# Side-chain swaps in an antibody Fv directed at PurS

The site on bacterial PurS, a subunit of phosphoribosylformylglycinamidine synthase, poses a mixed chemical problem. A binder must satisfy the backbone of an exposed strand and cover a neighbouring hydrophobic helix patch, both set among acidic and basic side chains. All structures and binding effects here are predicted by a computer model, and none is measured.

Target: MKAVVKIWLKNGVLDSQGKATYHTIRTMGYSDIVKDIKIDKLINIELNDIDKKTAIVKVDKMCQDMLVNTVIEDYSIDIV

Starting Fv: VH: EVQLVESGGGLVQPGGSLRLSCAASGFTLSNYLMHWVRQAPGKGLEWVASIYAGNGDTSYADSVKGRFTISADTSKNTAYLQMNSLRAEDTAVYYCARGNTPGYYSVSHSGAAYWGQGTLVTVSS VL: DIQMTQSPSSLSASVGDRVTITCRASQSERLRVAWYQQKPGSAPSLLIYSDDSLQSGVPSRFSGSRSGTDFTLTISSLQPEDFATYYCQQGDYDPRLTFGQGTKVEIK

Folding the sequences together gives this model.
């Protein structure tokens, strides 16, 4: 089984990579159609087969302990 | 812009059935947890059911289990609540709500940022 | 099963007061609490998610905190538009929600 963790910055936190990318895309002539650019993270985790609720609990602990800076980031977990 | 519009409420006799609809716009319904939450007149909020159409998972409050069925039609971007064997205590305003962020589990598991206007269901003889 | 015990059930306060509302979970779980405001005739509005994260567009006078299984919503300086009913809500790892019974904040 596999866990997919999506991680993004909380509202109001500066996405410096996204802002730099946005400015570059603007100067290349796309400013008429591009309103904003944000850069998010995606983590794929291969898991041994276990029950889905147990997998979510353990992956959530990994997120809180290490994978996510919960001060500045929000995240979601899907088991696929 | 995210919008949720409930419909299908009305007056029904005990033992009757109704189907509520929650038409979603501004987002892909299958990427979010969708909830039905009800509020009896003068009472607090009570969770009824949830669906994550991305994987088909559903959950129900004990008070409605076996009588209500939550479903989604992703081609219409709409969630449904089929209510059978209705009782007087099911009388409430029924709200459709969307989880704060995409995904089955997220830090916003404990919250729903977008709510519809509600639809009134009255179960009375 | 997780139970949320919200207190007080109602309170009276004046504009400018600091207001504190508490929810206690029946179990110590790694779950998150949200706080909602509801005015008569309207749907609930999300104020706080994930214990202490302020929802976009919510005034900074609202704050949330957690100590073990005790969760607190604080309004630092009550405004006229803050007279409403407030609910805490805890999620489960299953997609279910558990609401507190609500706290009505009334003008003194």
């Amino acid at each position: 089984m596999k866990a997919v963790v999506k991680i993004w910055l909380k509202n109001g936190v500066l996405d410096s990579q996204g802002k730099a990318t946005y400015h570059t895309i603007r100067t290349m002539g796309y400013s008429d159609i591009v309103k904003d650019i944000k850069i998010d993270k995606l983590i794929n985790i291969e898991l041994n087969d276990i029950d889905k609720k147990t997998a979510i609990v353990k992956v959530d602990k990994m997120c809180q302990d290490m994978l996510v800076n919960t001060v500045i980031e929000d995240y979601s977990i899907d088991i696929v | 812009e995210v919008q949720l519009v409930e419909s299908g409420g009305g007056l029904v006799q005990p033992g009757g059935s109704l189907r509520l609809s929650c038409a979603a716009s501004g987002f892909t319904l299958s990427n979010y947890l969708m909830h039905w939450v009800r509020q009896a007149p003068g009472k607090g909020l009570e969770w009824v059911a949830s669906i994550y159409a991305g994987n088909g998972d559903t959950s129900y409050a004990d008070s409605v289990k076996g009588r209500f069925t939550i479903s989604a039609d992703t081609s219409k971007n709409t969630a449904y609540l089929q209510m059978n064997s209705l009782r007087a205590e099911d009388t409430a305003v029924y709200y459709c709500a969307r989880g704060n962020t995409p995904g089955y589990y997220s830090v916003s598991h404990s919250g729903a940022a977008y709510w519809g206007q509600g639809t009134l269901v009255t179960v009375s003889s | 099963d997780i139970q949320m015990t919200q207190s007080p059930s109602s309170l009276s306060a004046s504009v400018g007061d600091r207001v504190t509302i508490t929810c206690r979970a029946s179990q110590s779980e790694r779950l998150r609490v949200a706080w909602y405001q509801q005015k008569p005739g309207s749907a609930p509005s999300l104020l706080i998610y994930s214990d202490d994260s302020l929802q976009s567009g919510v005034p900074s006078r609202f704050s949330g905190s957690r100590s073990g299984t005790d969760f607190t919503l604080t309004i630092s300086s009550l405004q006229p538009e803050d007279f409403a009913t407030y609910y805490c809500q805890q999620g489960d790892y299953d997609p279910r929600l558990t609401f507190g019974q609500g706290t009505k904040v009334e003008i003194k």

Numbering is sequential along each chain. Initially, the heavy-chain CDR-H3 loop runs along target strand residues Asp74 to Asp78, while heavy-chain Tyr105 and light-chain Tyr93 cover target helix residues Ile56 and Asp60. Each design is made from, and compared with, the best so far, called the baseline.

Design 1. Heavy-chain Y105F with light-chain Y49M + S56A + Y93S is predicted to weaken binding. The swaps remove hydroxyls that bonded to target Asp60, Asp74 and Asn11, along with the light-chain Tyr93 ring that covered the helix. No reliable pose emerges, and the losses cannot be separated.

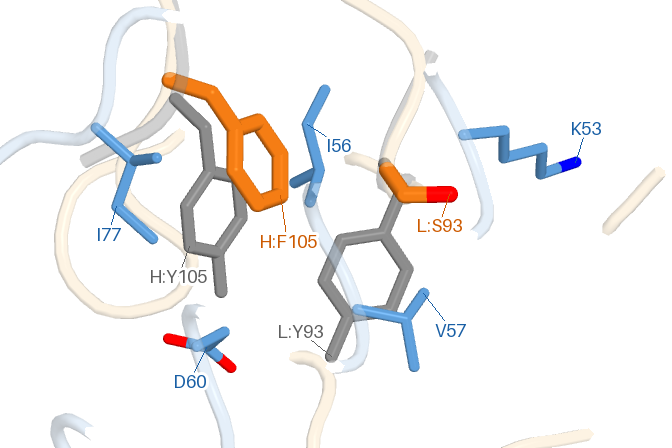
Heavy-chain Y105F and light-chain Y93S near target Ile56, Val57 and Asp60, with old side chains gray, new ones orange and target residues blue. The close-ups each come from a single predicted structure, whose polar contacts are dashed; the text goes by what most predictions agree on, which may be fewer bonds.

Design 2. Heavy-chain P102E + Y105F + V107I is predicted to be tolerated, without displacing the baseline. Glu102 trades a backbone hydrogen bond to target Ser76 for a salt bridge with Lys6. Phe105 keeps its packing but cannot hydrogen-bond to target Asp60, and Ile107 rests on target Tyr75 without the former backbone pairing. Gains and losses may cancel.

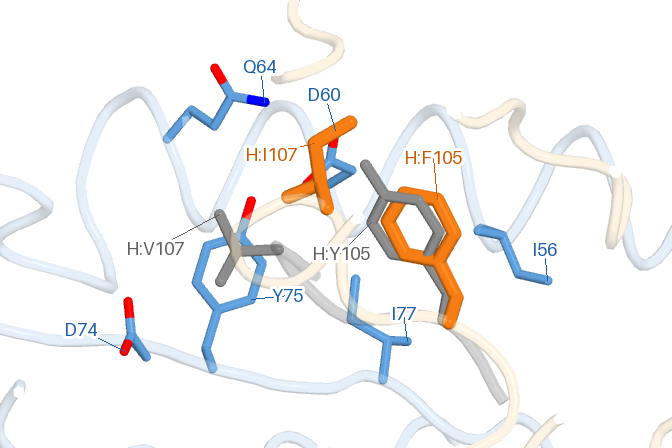
Heavy-chain Y105F + V107I beside target Ile56, Asp60 and Tyr75.

Design 3. With heavy-chain N55D + Y105F + V107S and light-chain S53D, the modelled interface improves, giving a new baseline. Heavy-chain Asp55 turns a glancing contact with target Lys52 into a salt bridge, and light-chain Asp53 pairs with target Lys10, though close to the like-charged Asp74. Heavy-chain Phe105 still covers target Ile56. Heavy-chain Ser107 keeps the backbone pairing with target Tyr75 and adds hydrogen bonds to Asp74 and the Tyr75 backbone, which valine's side chain cannot offer. These polar gains plausibly outweigh light-chain Tyr49 losing target Asp74.

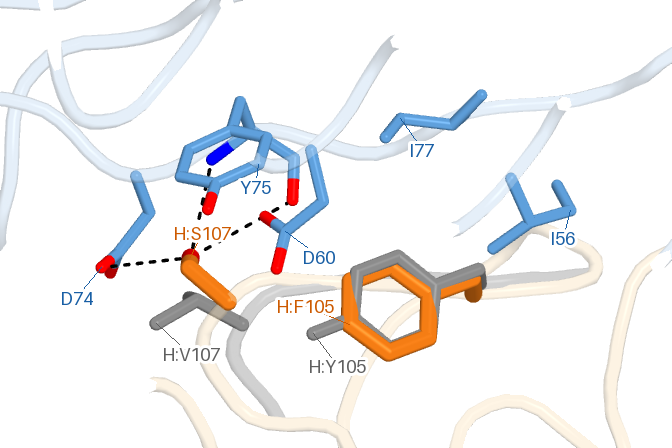
Heavy-chain Y105F + V107S beside target Ile56, Asp74 and Tyr75.

Design 4. Heavy-chain L33W with light-chain G91N is predicted to strengthen binding, and both swaps are kept. Neither position steadily touches the target before or after, so direct contacts do not explain the gain. CDR-H3 may settle differently: heavy-chain Tyr104 and Ser106 gain hydrogen bonds to the target strand's backbone, while some packing on target Trp8 and Ile77 disappears.

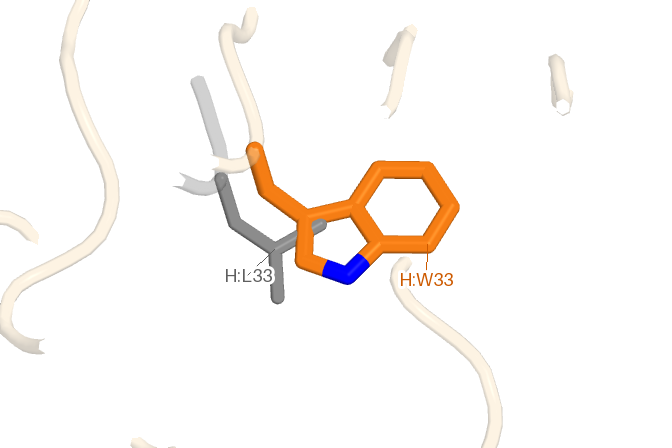
Heavy-chain L33W, with no target residue near enough to draw.

Design 5. Heavy-chain S106R with light-chain R30Y is far less likely to bind, by the model. Heavy-chain Ser106 bonded to the backbone of target Tyr75 and lay against Ser76, where arginine may be too bulky. Light-chain Tyr30 cannot reproduce the Arg30 salt bridge with target Asp60. The model cannot place this Fv with confidence.

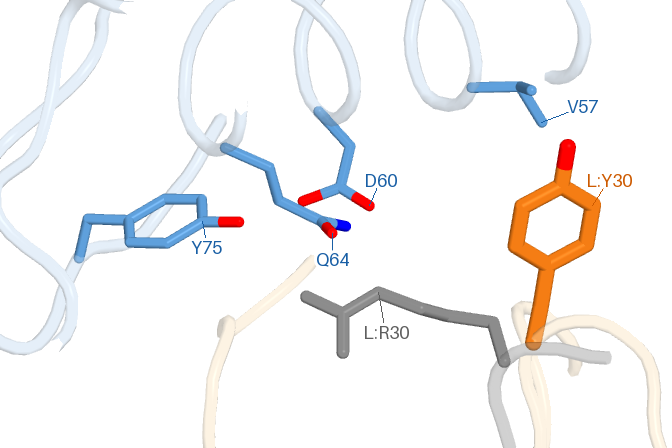
Light-chain R30Y near target Asp60, Gln64 and Tyr75.

Design 6. Heavy-chain S107H + S108T is predicted to impair binding severely. Both serines hydrogen-bonded to target Asp74. A ring and a branched side chain may fit poorly so near the strand, although no dependable pose is available to show this.

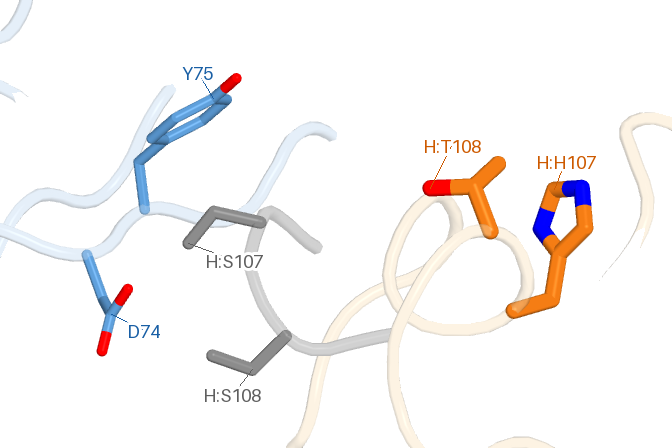
Heavy-chain S107H + S108T, laid onto the baseline pose, near target Asp74 and Tyr75.

Design 7. The modelled interface deteriorates sharply with heavy-chain Y104L + S106E and light-chain R30H, and the pose becomes uncertain. Leucine replaces a ring that spanned target Lys52, Ile56 and Asp78, glutamate brings negative charge to an already acidic strand, and histidine is a poor substitute in the salt bridge to target Asp60. Any of these could contribute.

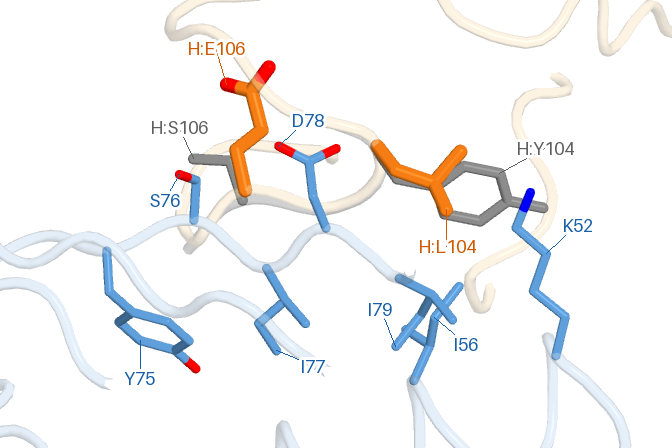
Heavy-chain Y104L + S106E near target Lys52, Ile56, Ser76 and Asp78.

Design 8. Heavy-chain G103K with light-chain R30Y is predicted to be highly damaging. Heavy-chain Lys103 finds no steady partner where glycine grazed the strand. Light-chain Tyr30 reaches target Lys61 and Gln64 but gives up Asp60 and Tyr75. Heavy-chain Tyr52, Asp55 and Tyr104 also lose polar links to target Asp78, Lys52 and Ile77, respectively, suggesting a shift that new contacts do not repay.

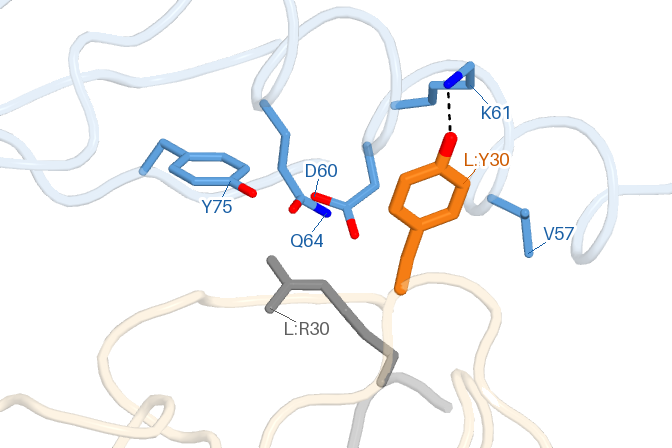
Light-chain R30Y among target Asp60, Lys61, Gln64 and Tyr75.

Design 9. Heavy-chain D57E + S107I is predicted to weaken binding greatly, leaving no credible pose. Glutamate keeps the charge that paired with target Lys52 but lengthens its reach. Isoleucine, tolerated in design 2 as a replacement for valine, now removes a hydroxyl bonded to target Asp74 and Tyr75, which may be the larger cost.

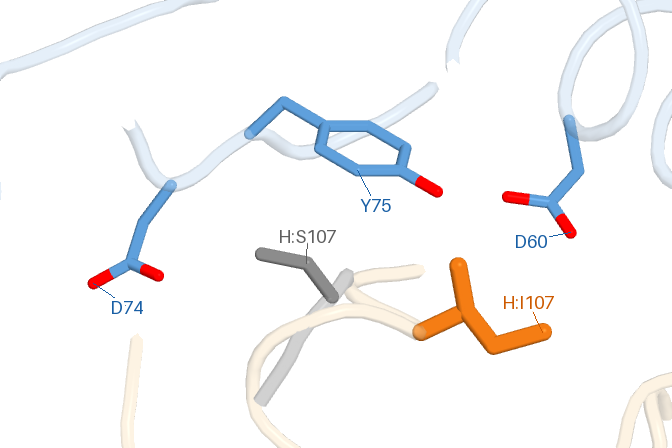
Heavy-chain S107I beside target Asp74 and Tyr75.

Design 10. By the model, heavy-chain D55Q + F105G with light-chain Y49F is much less likely to bind. The heavy-chain swaps remove a charge paired with target Lys52 and the ring covering Ile56 and Asp60. They are the likelier causes, since light-chain Tyr49 no longer had a steady contact. The binding geometry is unresolved.

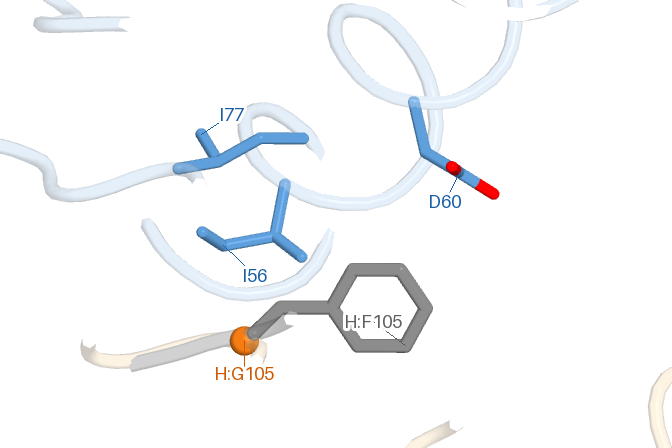
Heavy-chain F105G, laid onto the baseline pose, near target Ile56, Asp60 and Ile77.

Design 11. Heavy-chain G99Q + G103S + Y104F + F105Y is predicted to impair binding markedly. Gln99 stays clear of the target, Ser103 gains a hydrogen bond to target Asp78, and Tyr105 adds packing on target Ile77. However, Phe104 loses backbone pairing with Ile77 and packing on Asp78, and light-chain Arg30 releases target Tyr75. These modest changes hardly explain so large a drop; losing the glycines may strain the loop.

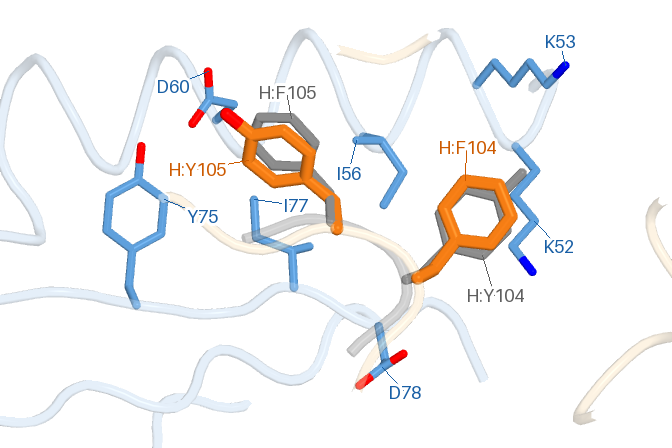
Heavy-chain Y104F + F105Y near target Lys52, Ile56, Ile77 and Asp78.

Design 12. For heavy-chain F105Y + S107V with light-chain R30Y, the modelled interface deteriorates severely. The heavy-chain swaps restore starting residues, giving up the Ser107 hydroxyl, while light-chain Arg30 and its salt bridge to target Asp60 go too. Losing polar anchors on strand and helix together may explain why no convincing pose is found.

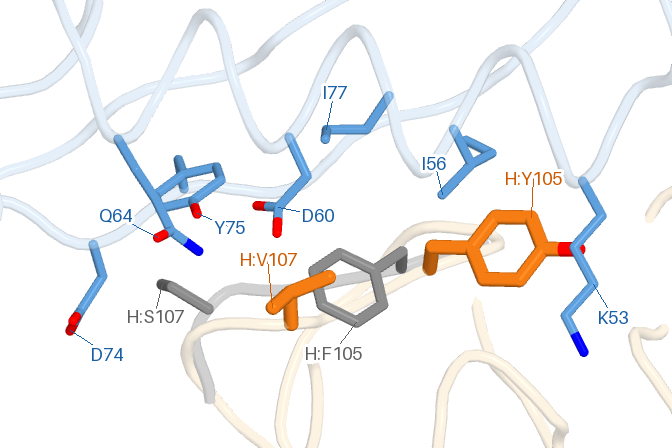
Heavy-chain F105Y + S107V near target Ile56, Asp60, Asp74 and Tyr75.

Design 13. Light-chain Y49H + D53R + S56T is predicted to be advantageous and becomes the baseline. Asp53 had by now lost steady contact with the target, whereas Arg53 forms a salt bridge with target Asp74, despite the nearby positive charge of Lys10. His49 makes no lasting contact and Thr56 only brushes target Asn11, so the new ion pair is the likeliest, though not isolated, cause.

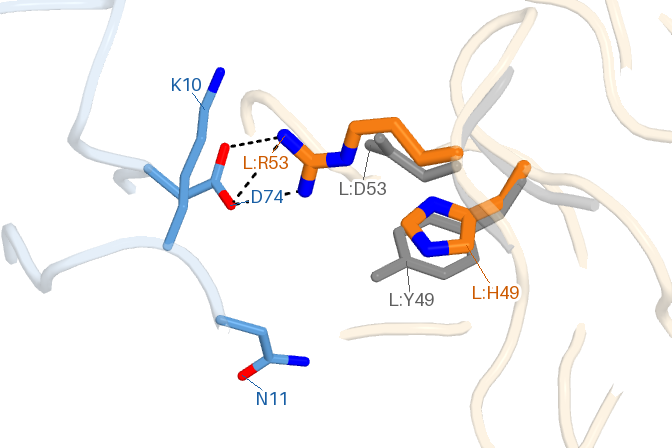
Light-chain D53R + Y49H near target Lys10, Asn11 and Asp74.

Design 14. Heavy-chain G103L + Y104S + S107R with light-chain R53K is predicted to be very damaging, and yields no trustworthy pose. Bulky side chains replace small ones along the strand, while serine removes the ring covering target Lys52 and Ile56. Light-chain Lys53 preserves the charge facing target Asp74, making the heavy-chain swaps more suspect.

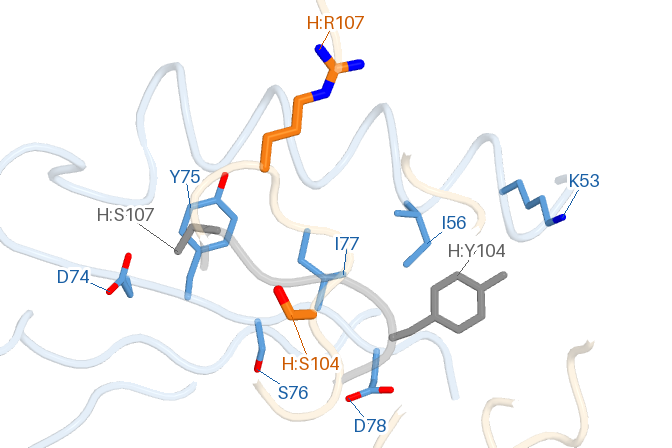
Heavy-chain S107R + Y104S, laid onto the baseline pose, near target Ile56, Asp74 and Tyr75.

Design 15. Heavy-chain Y52R + D55A + G103N + S108V is predicted to weaken binding drastically. The first two swaps remove a hydroxyl bonded to target Asp78 and a carboxylate paired with Lys52. The others enlarge residues that only skimmed the target. With the pose in doubt, neither lost bonds nor crowding can be singled out.

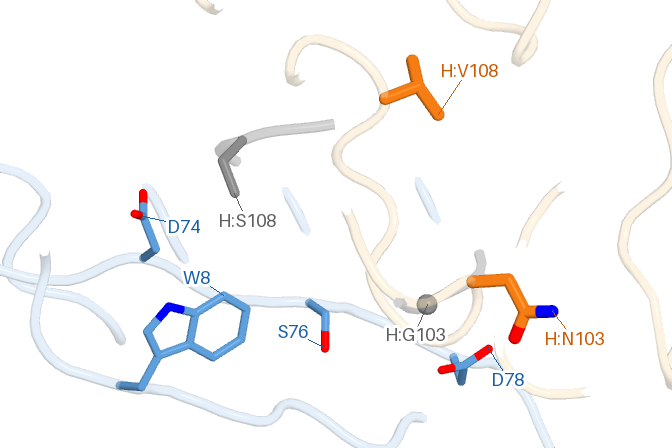
Heavy-chain G103N + S108V, laid onto the baseline pose, near target Trp8, Asp74 and Asp78.

Design 16. Heavy-chain S107G with light-chain Y93R makes binding far less likely, by the model. Heavy-chain Gly107 retains only the backbone pairing with target Tyr75, although neighbouring Ser108 picks up similar hydrogen bonds to those lost. Light-chain Arg93 forms a salt bridge with target Asp60 but leaves Ile56, and light-chain Arg30 loses target Tyr75. Added charge apparently does not make up for the missing ring and serine.

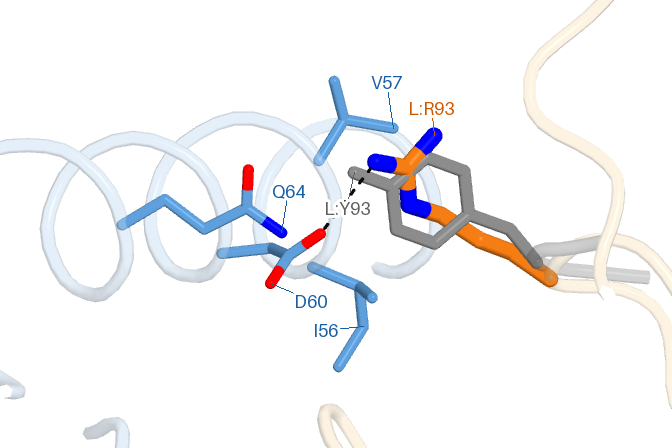
Light-chain Y93R beside target Ile56, Val57 and Asp60.

The best overall is design 13, which has a confidently modelled interface and is predicted to bind far better than the starting Fv. Relative to that start, it carries heavy-chain L33W + N55D + Y105F + V107S and light-chain Y49H + S53R + S56T + G91N.

Final Fv: VH: EVQLVESGGGLVQPGGSLRLSCAASGFTLSNYWMHWVRQAPGKGLEWVASIYAGDGDTSYADSVKGRFTISADTSKNTAYLQMNSLRAEDTAVYYCARGNTPGYFSSSHSGAAYWGQGTLVTVSS VL: DIQMTQSPSSLSASVGDRVTITCRASQSERLRVAWYQQKPGSAPSLLIHSDDRLQTGVPSRFSGSRSGTDFTLTISSLQPEDFATYYCQQNDYDPRLTFGQGTKVEIK

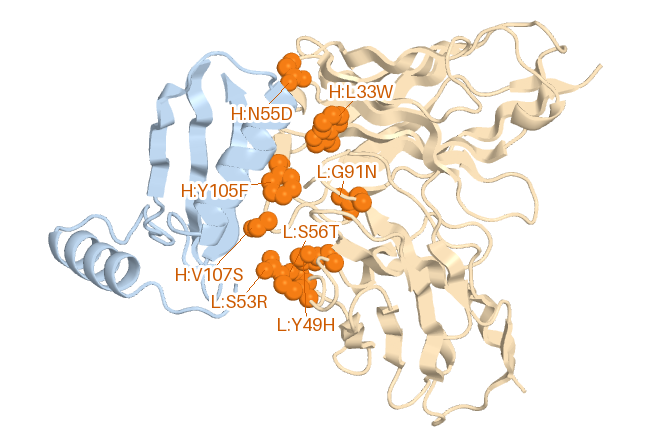
The final complex, with the target pale blue, the binder pale orange and side chains that differ from the start as orange spheres.

The predictions favor a CDR-H3 that pairs its backbone with target Tyr75 and Ile77, with small hydroxyl side chains at heavy-chain 106 and 107 bonding to the strand. They favor aromatic rings at heavy-chain 104 and 105 and light-chain 93 over the helix around target Ile56. At the rim, they favor heavy-chain Asp55 against target Lys52, heavy-chain Tyr52 against Asp78, light-chain Arg30 against Asp60 and light-chain Arg53 against Asp74. Heavy-chain Trp33 and light-chain Asn91 appear to help indirectly as a pair. Changes to avoid are replacing heavy-chain Gly103, putting bulk in place of the strand-facing serines, removing the rings and breaking the salt bridges. Because every swap was made in company, these preferences for single positions remain inferences.